Side-chain replacements in an antibody against a bacterial acyl-CoA thioesterase

We start with an antibody Fv docked against a bacterial acyl-CoA thioesterase.

Target: MTAEPPMFSHRLRVRYAEVDAQAVVYNAHYLMYYDIALVEYLRAQGLPEPATPPEPGRDFVVKRTSLEFDAPLRLDDLFDVTCRVARLGRSSITFALTIVRAGESTPCNRGEIIWVYTDMQQRRACPIPAHLRALLLGAATTSAPARP

Starting design: VH: EVKLHQSGAELVNPGASVKISCKAPGYTSISNIMEWVKQRPGHGLEWIGEINIRTGKTNYNEKFKDKATFTADTSSNTAYMQLSSLTSDDSAVYYCAKVFFLYWGQGTTVTVSS VL: DIELTQSPSSMYASLGERVTITCKASQDVYNALNWFQQKPGKSPKTLIYHANYLEDGVPSRFSGSGSGQDYSLIISSLEFEDMGIYYCLQLFKKPWTFGGGTKLELK

Numbering is sequential along each chain. Antibody residues are marked heavy or light, and all others belong to the target. The structures, and every effect on binding, are computed predictions, not measurements.

Much of the contact is with one target helix. Heavy I30, S31, V99, F100, L102 and Y103 gather around its H131, A134 and L135, and light Y49 covers R133 and A134. Nearby, heavy N32 forms a backbone-to-backbone hydrogen bond with the loop residue G46. The light chain also reaches P5, P6, L137, A139 and A140.

The first mutant is heavy I30→R + heavy F100→K + light Y49→F. The isoleucine touches H131 and L135, the phenylalanine Q45, L135, G138 and A139, and the tyrosine R133 and A134. This is a better predicted binder and becomes the running best. Heavy K100 hydrogen-bonds to Q45 while keeping L135, light F49 adds A130, and heavy R30 skims the loop from G46 to E55. These gains may outweigh lost light-chain contacts with A139 and A140, though no single replacement can take the credit.

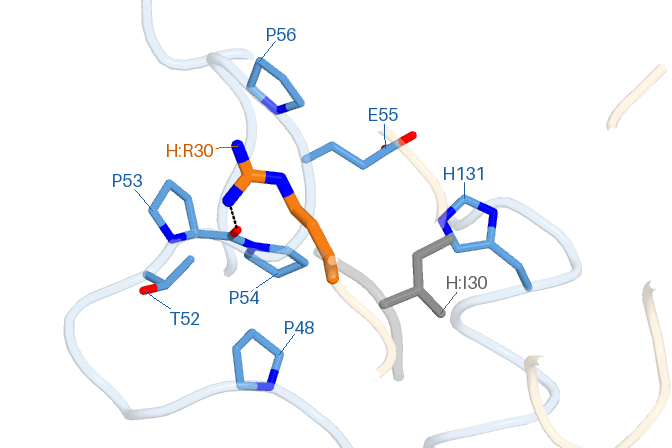
Heavy I30→R near P48, T52 to P56 and H131, with the old side chain gray, the new one orange and target residues blue. Each close-up shows one of several predicted models, with close polar atoms joined by dashes; only those that persist from model to model count as bonds in the text.

Next comes heavy R30→P + heavy L102→A + light D56→R. Heavy R30 skims that loop, heavy L102 rests on H131 and A134, and light D56 grazes A130. Predicted binding is much weaker, and the complex cannot be placed reliably. A stiffened antibody loop or the loss of leucine's bulk could be responsible.

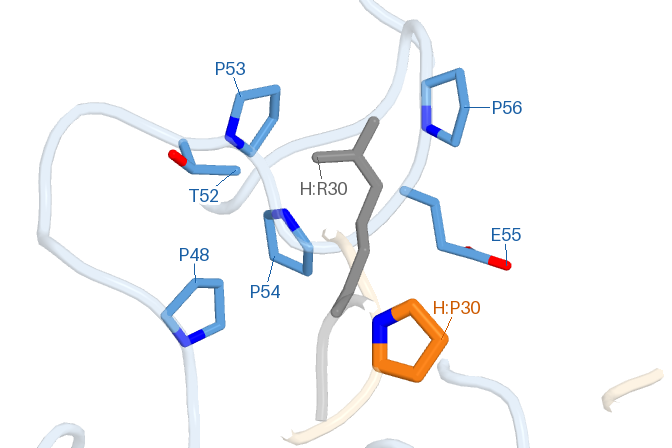
Heavy R30→P, overlaid on the earlier pose, near P48 and T52 to P56.

In heavy K100→N + light F49→Y + light F92→Y, we replace the partners of Q45 and L135, of A130, R133 and A134, and of P6, respectively. The combination is computed to be strongly unfavorable, with no dependable pose. Light Y49 was accommodated at the start, so suspicion leans toward the other two; asparagine may be too short to do the lysine's job.

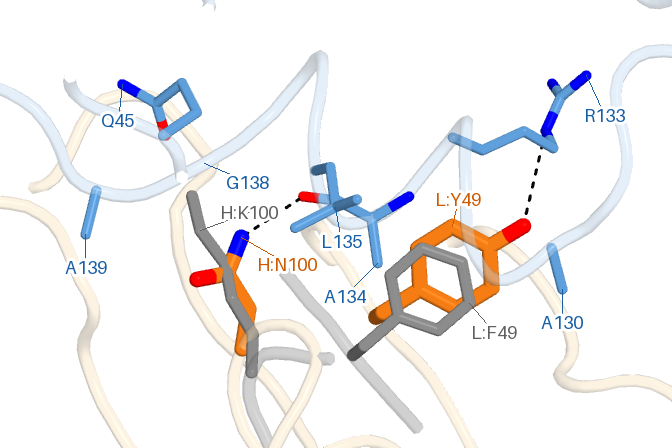
Light F49→Y and heavy K100→N beside Q45, A130 and R133 to L135.

Now take heavy S31→V + light Y30→N + light Y53→T. The serine touches L135, light Y30 lies against P5 and P6, and light Y53 meets L88 and L137. It is a far poorer predicted binder. The docking is too uncertain to read, though giving up two aromatic rings at once may be costly.

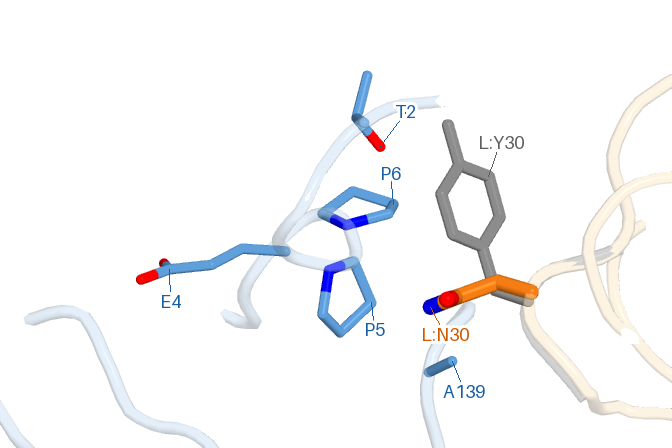
Light Y30→N, overlaid on the earlier pose, near E4, P5 and P6.

Light F49→V alters just the framework residue covering A130, R133 and A134. Predicted binding is much weaker. Valine makes no lasting contact with the target, presumably because it cannot span the gap to the helix as a ring does.

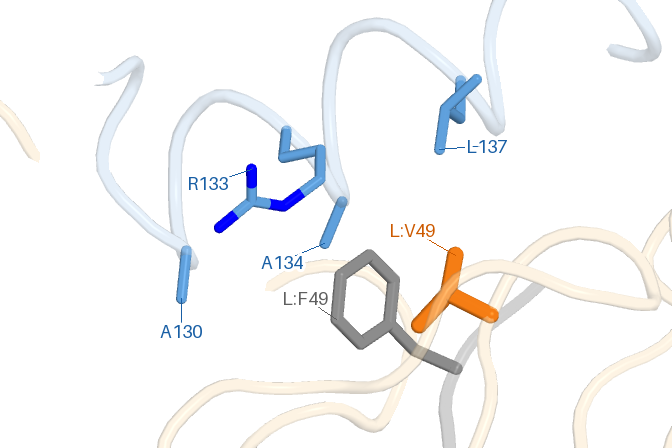
Light F49→V opposite A130, R133, A134 and L137.

We turn to heavy N32→Y + light Y53→I + light D56→E. The asparagine bonds to G46 through its backbone, the tyrosine meets L88 and L137, and the aspartate grazes A130. The set is computed to be favorable and is our new running best. Heavy Y32 keeps the backbone bond and adds L47 and P48, while heavy R30 gains T52. Both new light residues make only marginal contact, so the ring against the loop is a plausible, unproven, explanation.

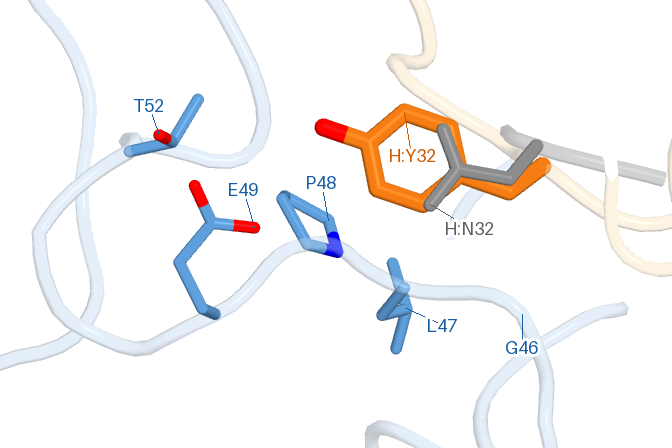
Heavy N32→Y beside G46, L47, P48, E49 and T52.

Consider heavy Y27→R + heavy K100→S + light L91→I. Heavy Y27 brushes P56 and light L91 brushes A139, while the lysine bonds to Q45 and lies along A134 and L135. This is a poorer predicted binder. Heavy R27 finds no stable partner, light I91 changes little, and heavy S100 retains only A134, which suggests that reach matters there.

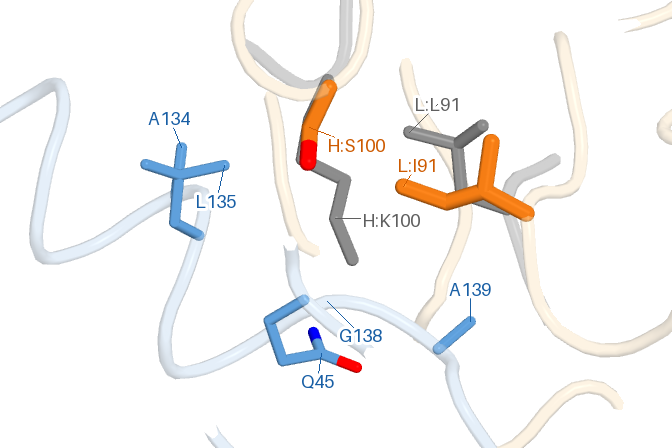
Heavy K100→S and light L91→I near Q45, A134, L135 and A139.

Heavy V99→P replaces a residue nestled against H131 and L135. Predicted binding falls sharply, and no trustworthy pose emerges. Proline lacks a backbone NH and restricts the chain, so it may distort CDR-H3.

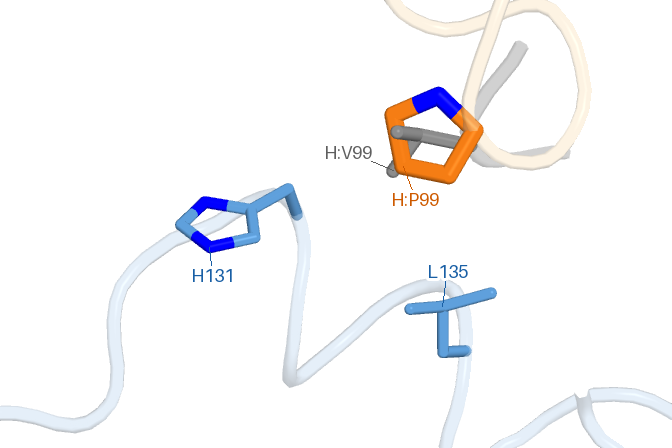
Heavy V99→P beside H131 and L135.

Heavy I33→V removes one carbon from a side chain resting on G46. The replacement is computed to be unfavorable. Valine hardly reaches the glycine, which has no side chain to help close the gap.

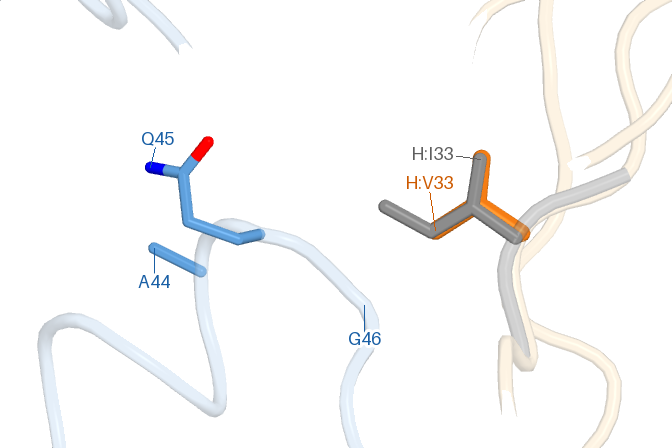
Heavy I33→V facing A44, Q45 and G46.

Then we have heavy S29→I + light F49→P + light L91→I. The serine has no regular partner, the phenylalanine covers the helix, and the leucine brushes A139. The mutant is a much poorer predicted binder. Light P49 only grazes A134, and heavy K100 and L102 lose that alanine, while the two isoleucines add nothing. Losing the ring again looks the likeliest cause.

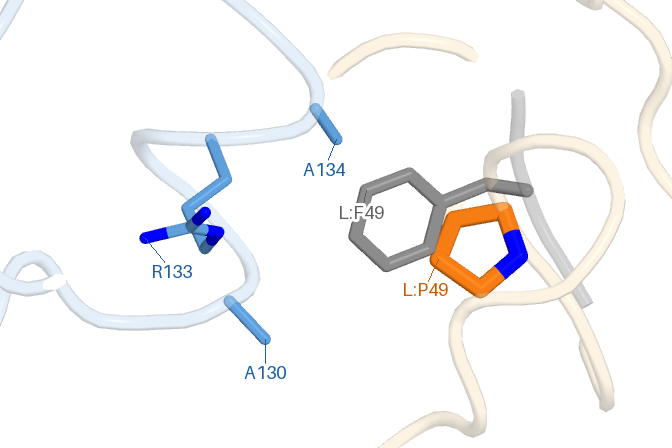
Light F49→P opposite A130, R133 and A134.

Heavy R30→L + heavy I33→L + heavy R54→Y changes three loop-facing residues. Heavy R30 now lies along T52, P54 and P56 and hydrogen-bonds to the P53 backbone, heavy I33 rests on G46, and heavy R54 forms a salt bridge with E49. Predicted binding is far weaker. Heavy L30 touches P54, E55 and H131, heavy L33 keeps G46, and heavy Y54 leans on E49. Nonpolar contact apparently cannot make up for the lost hydrogen bond and salt bridge.

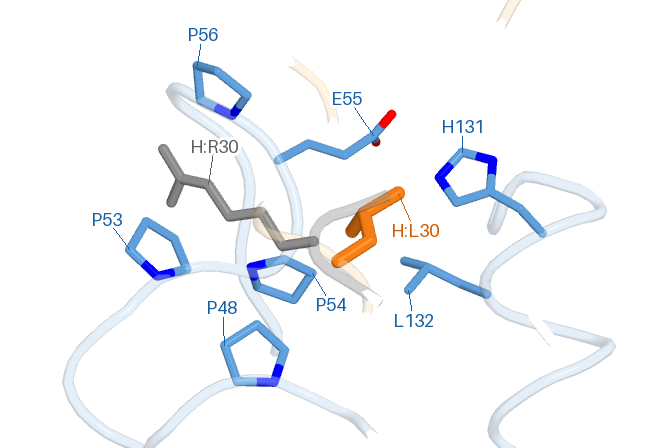
Heavy R30→L near P48, P53 to P56 and H131.

With heavy L102→P, we change a leucine that sits on H131 and A134. This is computed to be unfavorable. The proline keeps only H131, and the antibody shifts: heavy F101 moves onto the helix, while heavy Y32 and I33 lose their hold on G46. The leucine probably helps set a position that serves both helix and loop.

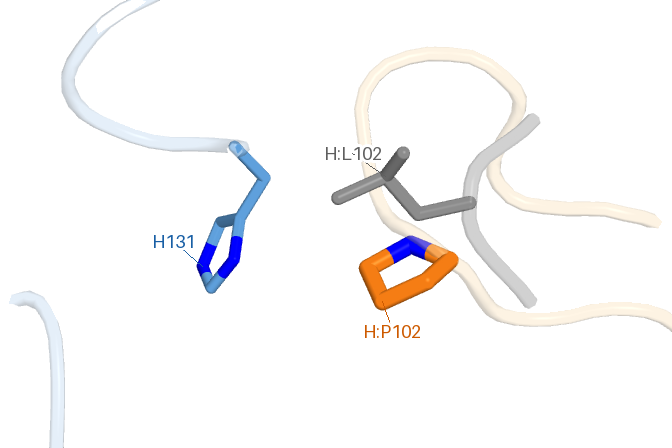
Heavy L102→P beside H131, with the old binder overlaid on the new pose.

Next is heavy R30→K + heavy Y32→R + light Y30→N. The arginine holds the loop around P53, heavy Y32 contacts G46, L47 and P48, and light Y30 covers P5 and P6. Predicted binding is essentially unchanged, and the running best stays. Heavy K30 lies along P48, T52 and P54, and heavy R32 keeps the G46 bond and P48, so long, basic side chains seem acceptable here. Light N30 scarcely meets P5, but light F92 picks it up.

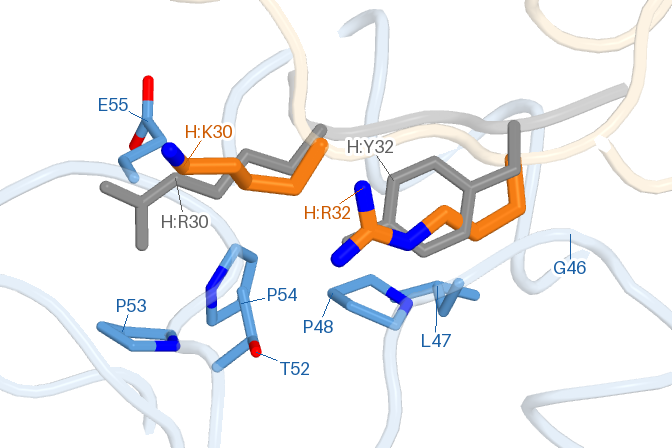
Heavy R30→K and heavy Y32→R along G46 to P48 and T52 to E55.

In heavy S29→E + heavy R30→I + light Y30→I, the serine starts without a partner, the arginine on the P53 loop, and the tyrosine on P5 and P6. We get a poorer predicted binder. Heavy I30 leaves the loop for H131, heavy E29 just brushes P48, and light I30 keeps only P5. The lost loop contacts may be the main cost.

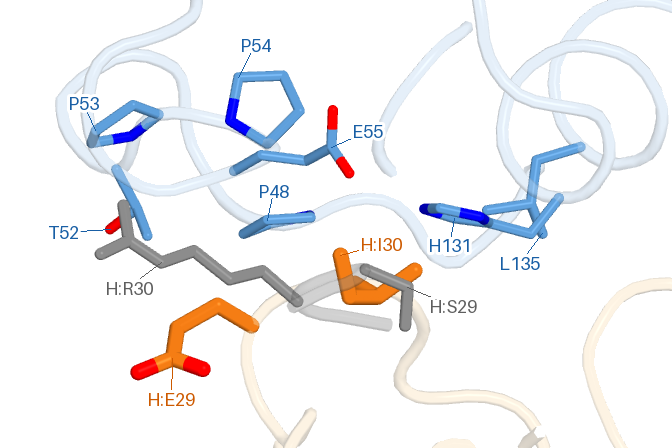
Heavy R30→I and heavy S29→E near P48, T52 to E55 and H131.

Now try heavy R30→E + heavy R54→W + heavy Y103→W, replacing the partners of the P53 loop, E49 and H131. Predicted binding is weaker. The tryptophans keep contact with E49 and H131, but the salt bridge is gone, and heavy E30 only skims G46 and P48. A loop carrying E49 and E55 probably suits a negative charge poorly.

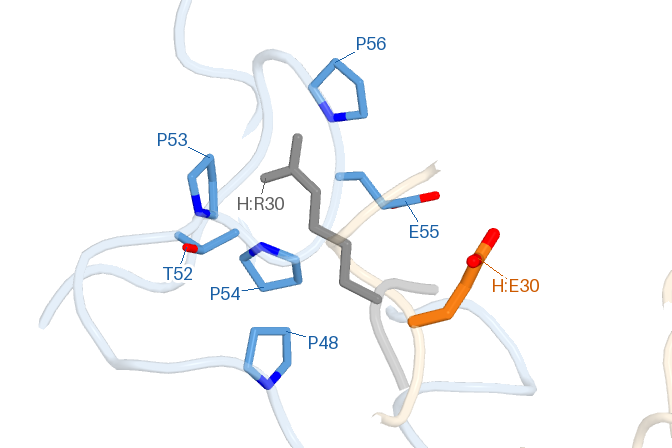
Heavy R30→E facing P48 and T52 to P56.

Heavy S31→R lengthens a residue that only grazes G46 and L135. It is a better predicted binder and takes over as the running best. The arginine lies against L47 and hydrogen-bonds to both the P54 backbone and H131. Bridging loop and helix seems to more than repay heavy Y103's lost contact with H131.

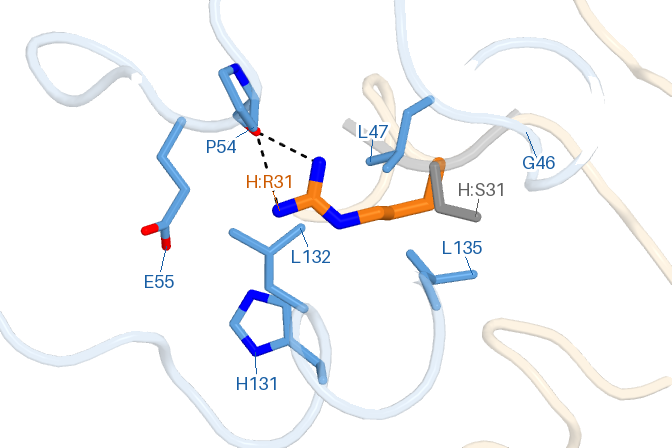
Heavy S31→R among G46, L47, P54, H131 and L135.

Heavy R31→N + heavy Y32→Q + light N31→V replaces that bridge, the ring against G46 to P48, and a residue with no consistent contact. The mutant is computed to be strongly unfavorable. Heavy N31 bonds to the G46 backbone and touches L135, heavy Q32 keeps its backbone bond and P48 but loses L47, and light V31 remains unengaged. Shorter reach at heavy 31 is a likely contributor.

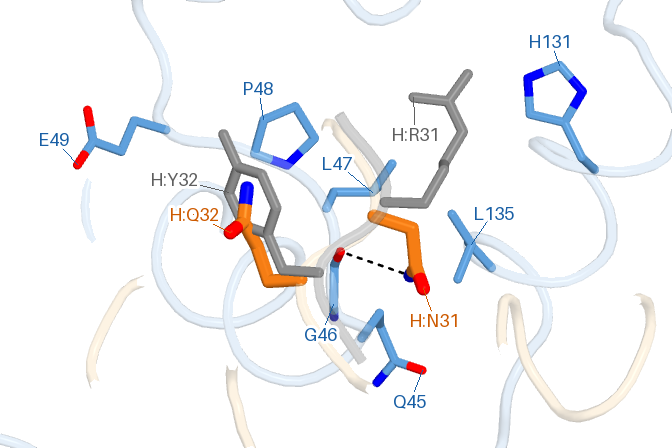
Heavy R31→N and heavy Y32→Q near Q45 to E49, H131 and L135.

The best design overall carries heavy I30→R + S31→R + N32→Y + F100→K and light Y49→F + Y53→I + D56→E. Its predicted binding is far stronger than at the start, and its interface is modelled with confidence.

Final design: VH: EVKLHQSGAELVNPGASVKISCKAPGYTSRRYIMEWVKQRPGHGLEWIGEINIRTGKTNYNEKFKDKATFTADTSSNTAYMQLSSLTSDDSAVYYCAKVKFLYWGQGTTVTVSS VL: DIELTQSPSSMYASLGERVTITCKASQDVYNALNWFQQKPGKSPKTLIFHANILEEGVPSRFSGSGSGQDYSLIISSLEFEDMGIYYCLQLFKKPWTFGGGTKLELK

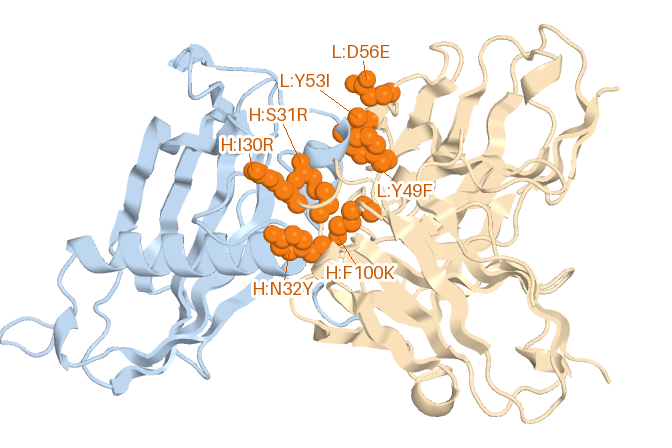
The whole final complex, with the target pale blue, the binder pale orange and side chains that differ from the start as orange spheres.

So what does this target want? The predictions favor holding the Q45 to P56 stretch and the A130 to L135 helix together. The loop's backbone and acidic residues suit long, basic side chains: arginine at heavy 31 has the most direct support, while arginine or lysine at heavy 30, arginine at heavy 54 and lysine at heavy 100, for Q45, are inferred from combined replacements. Heavy 32 does well with a large side chain over P48, and heavy 33 with isoleucine against G46. The helix favors nonpolar cover from heavy V99, heavy L102 and an aromatic ring at light 49. The predictions argue against proline at those three positions, shorter side chains at the main contacts, and trading the loop-facing positive charges for hydrophobic or acidic residues.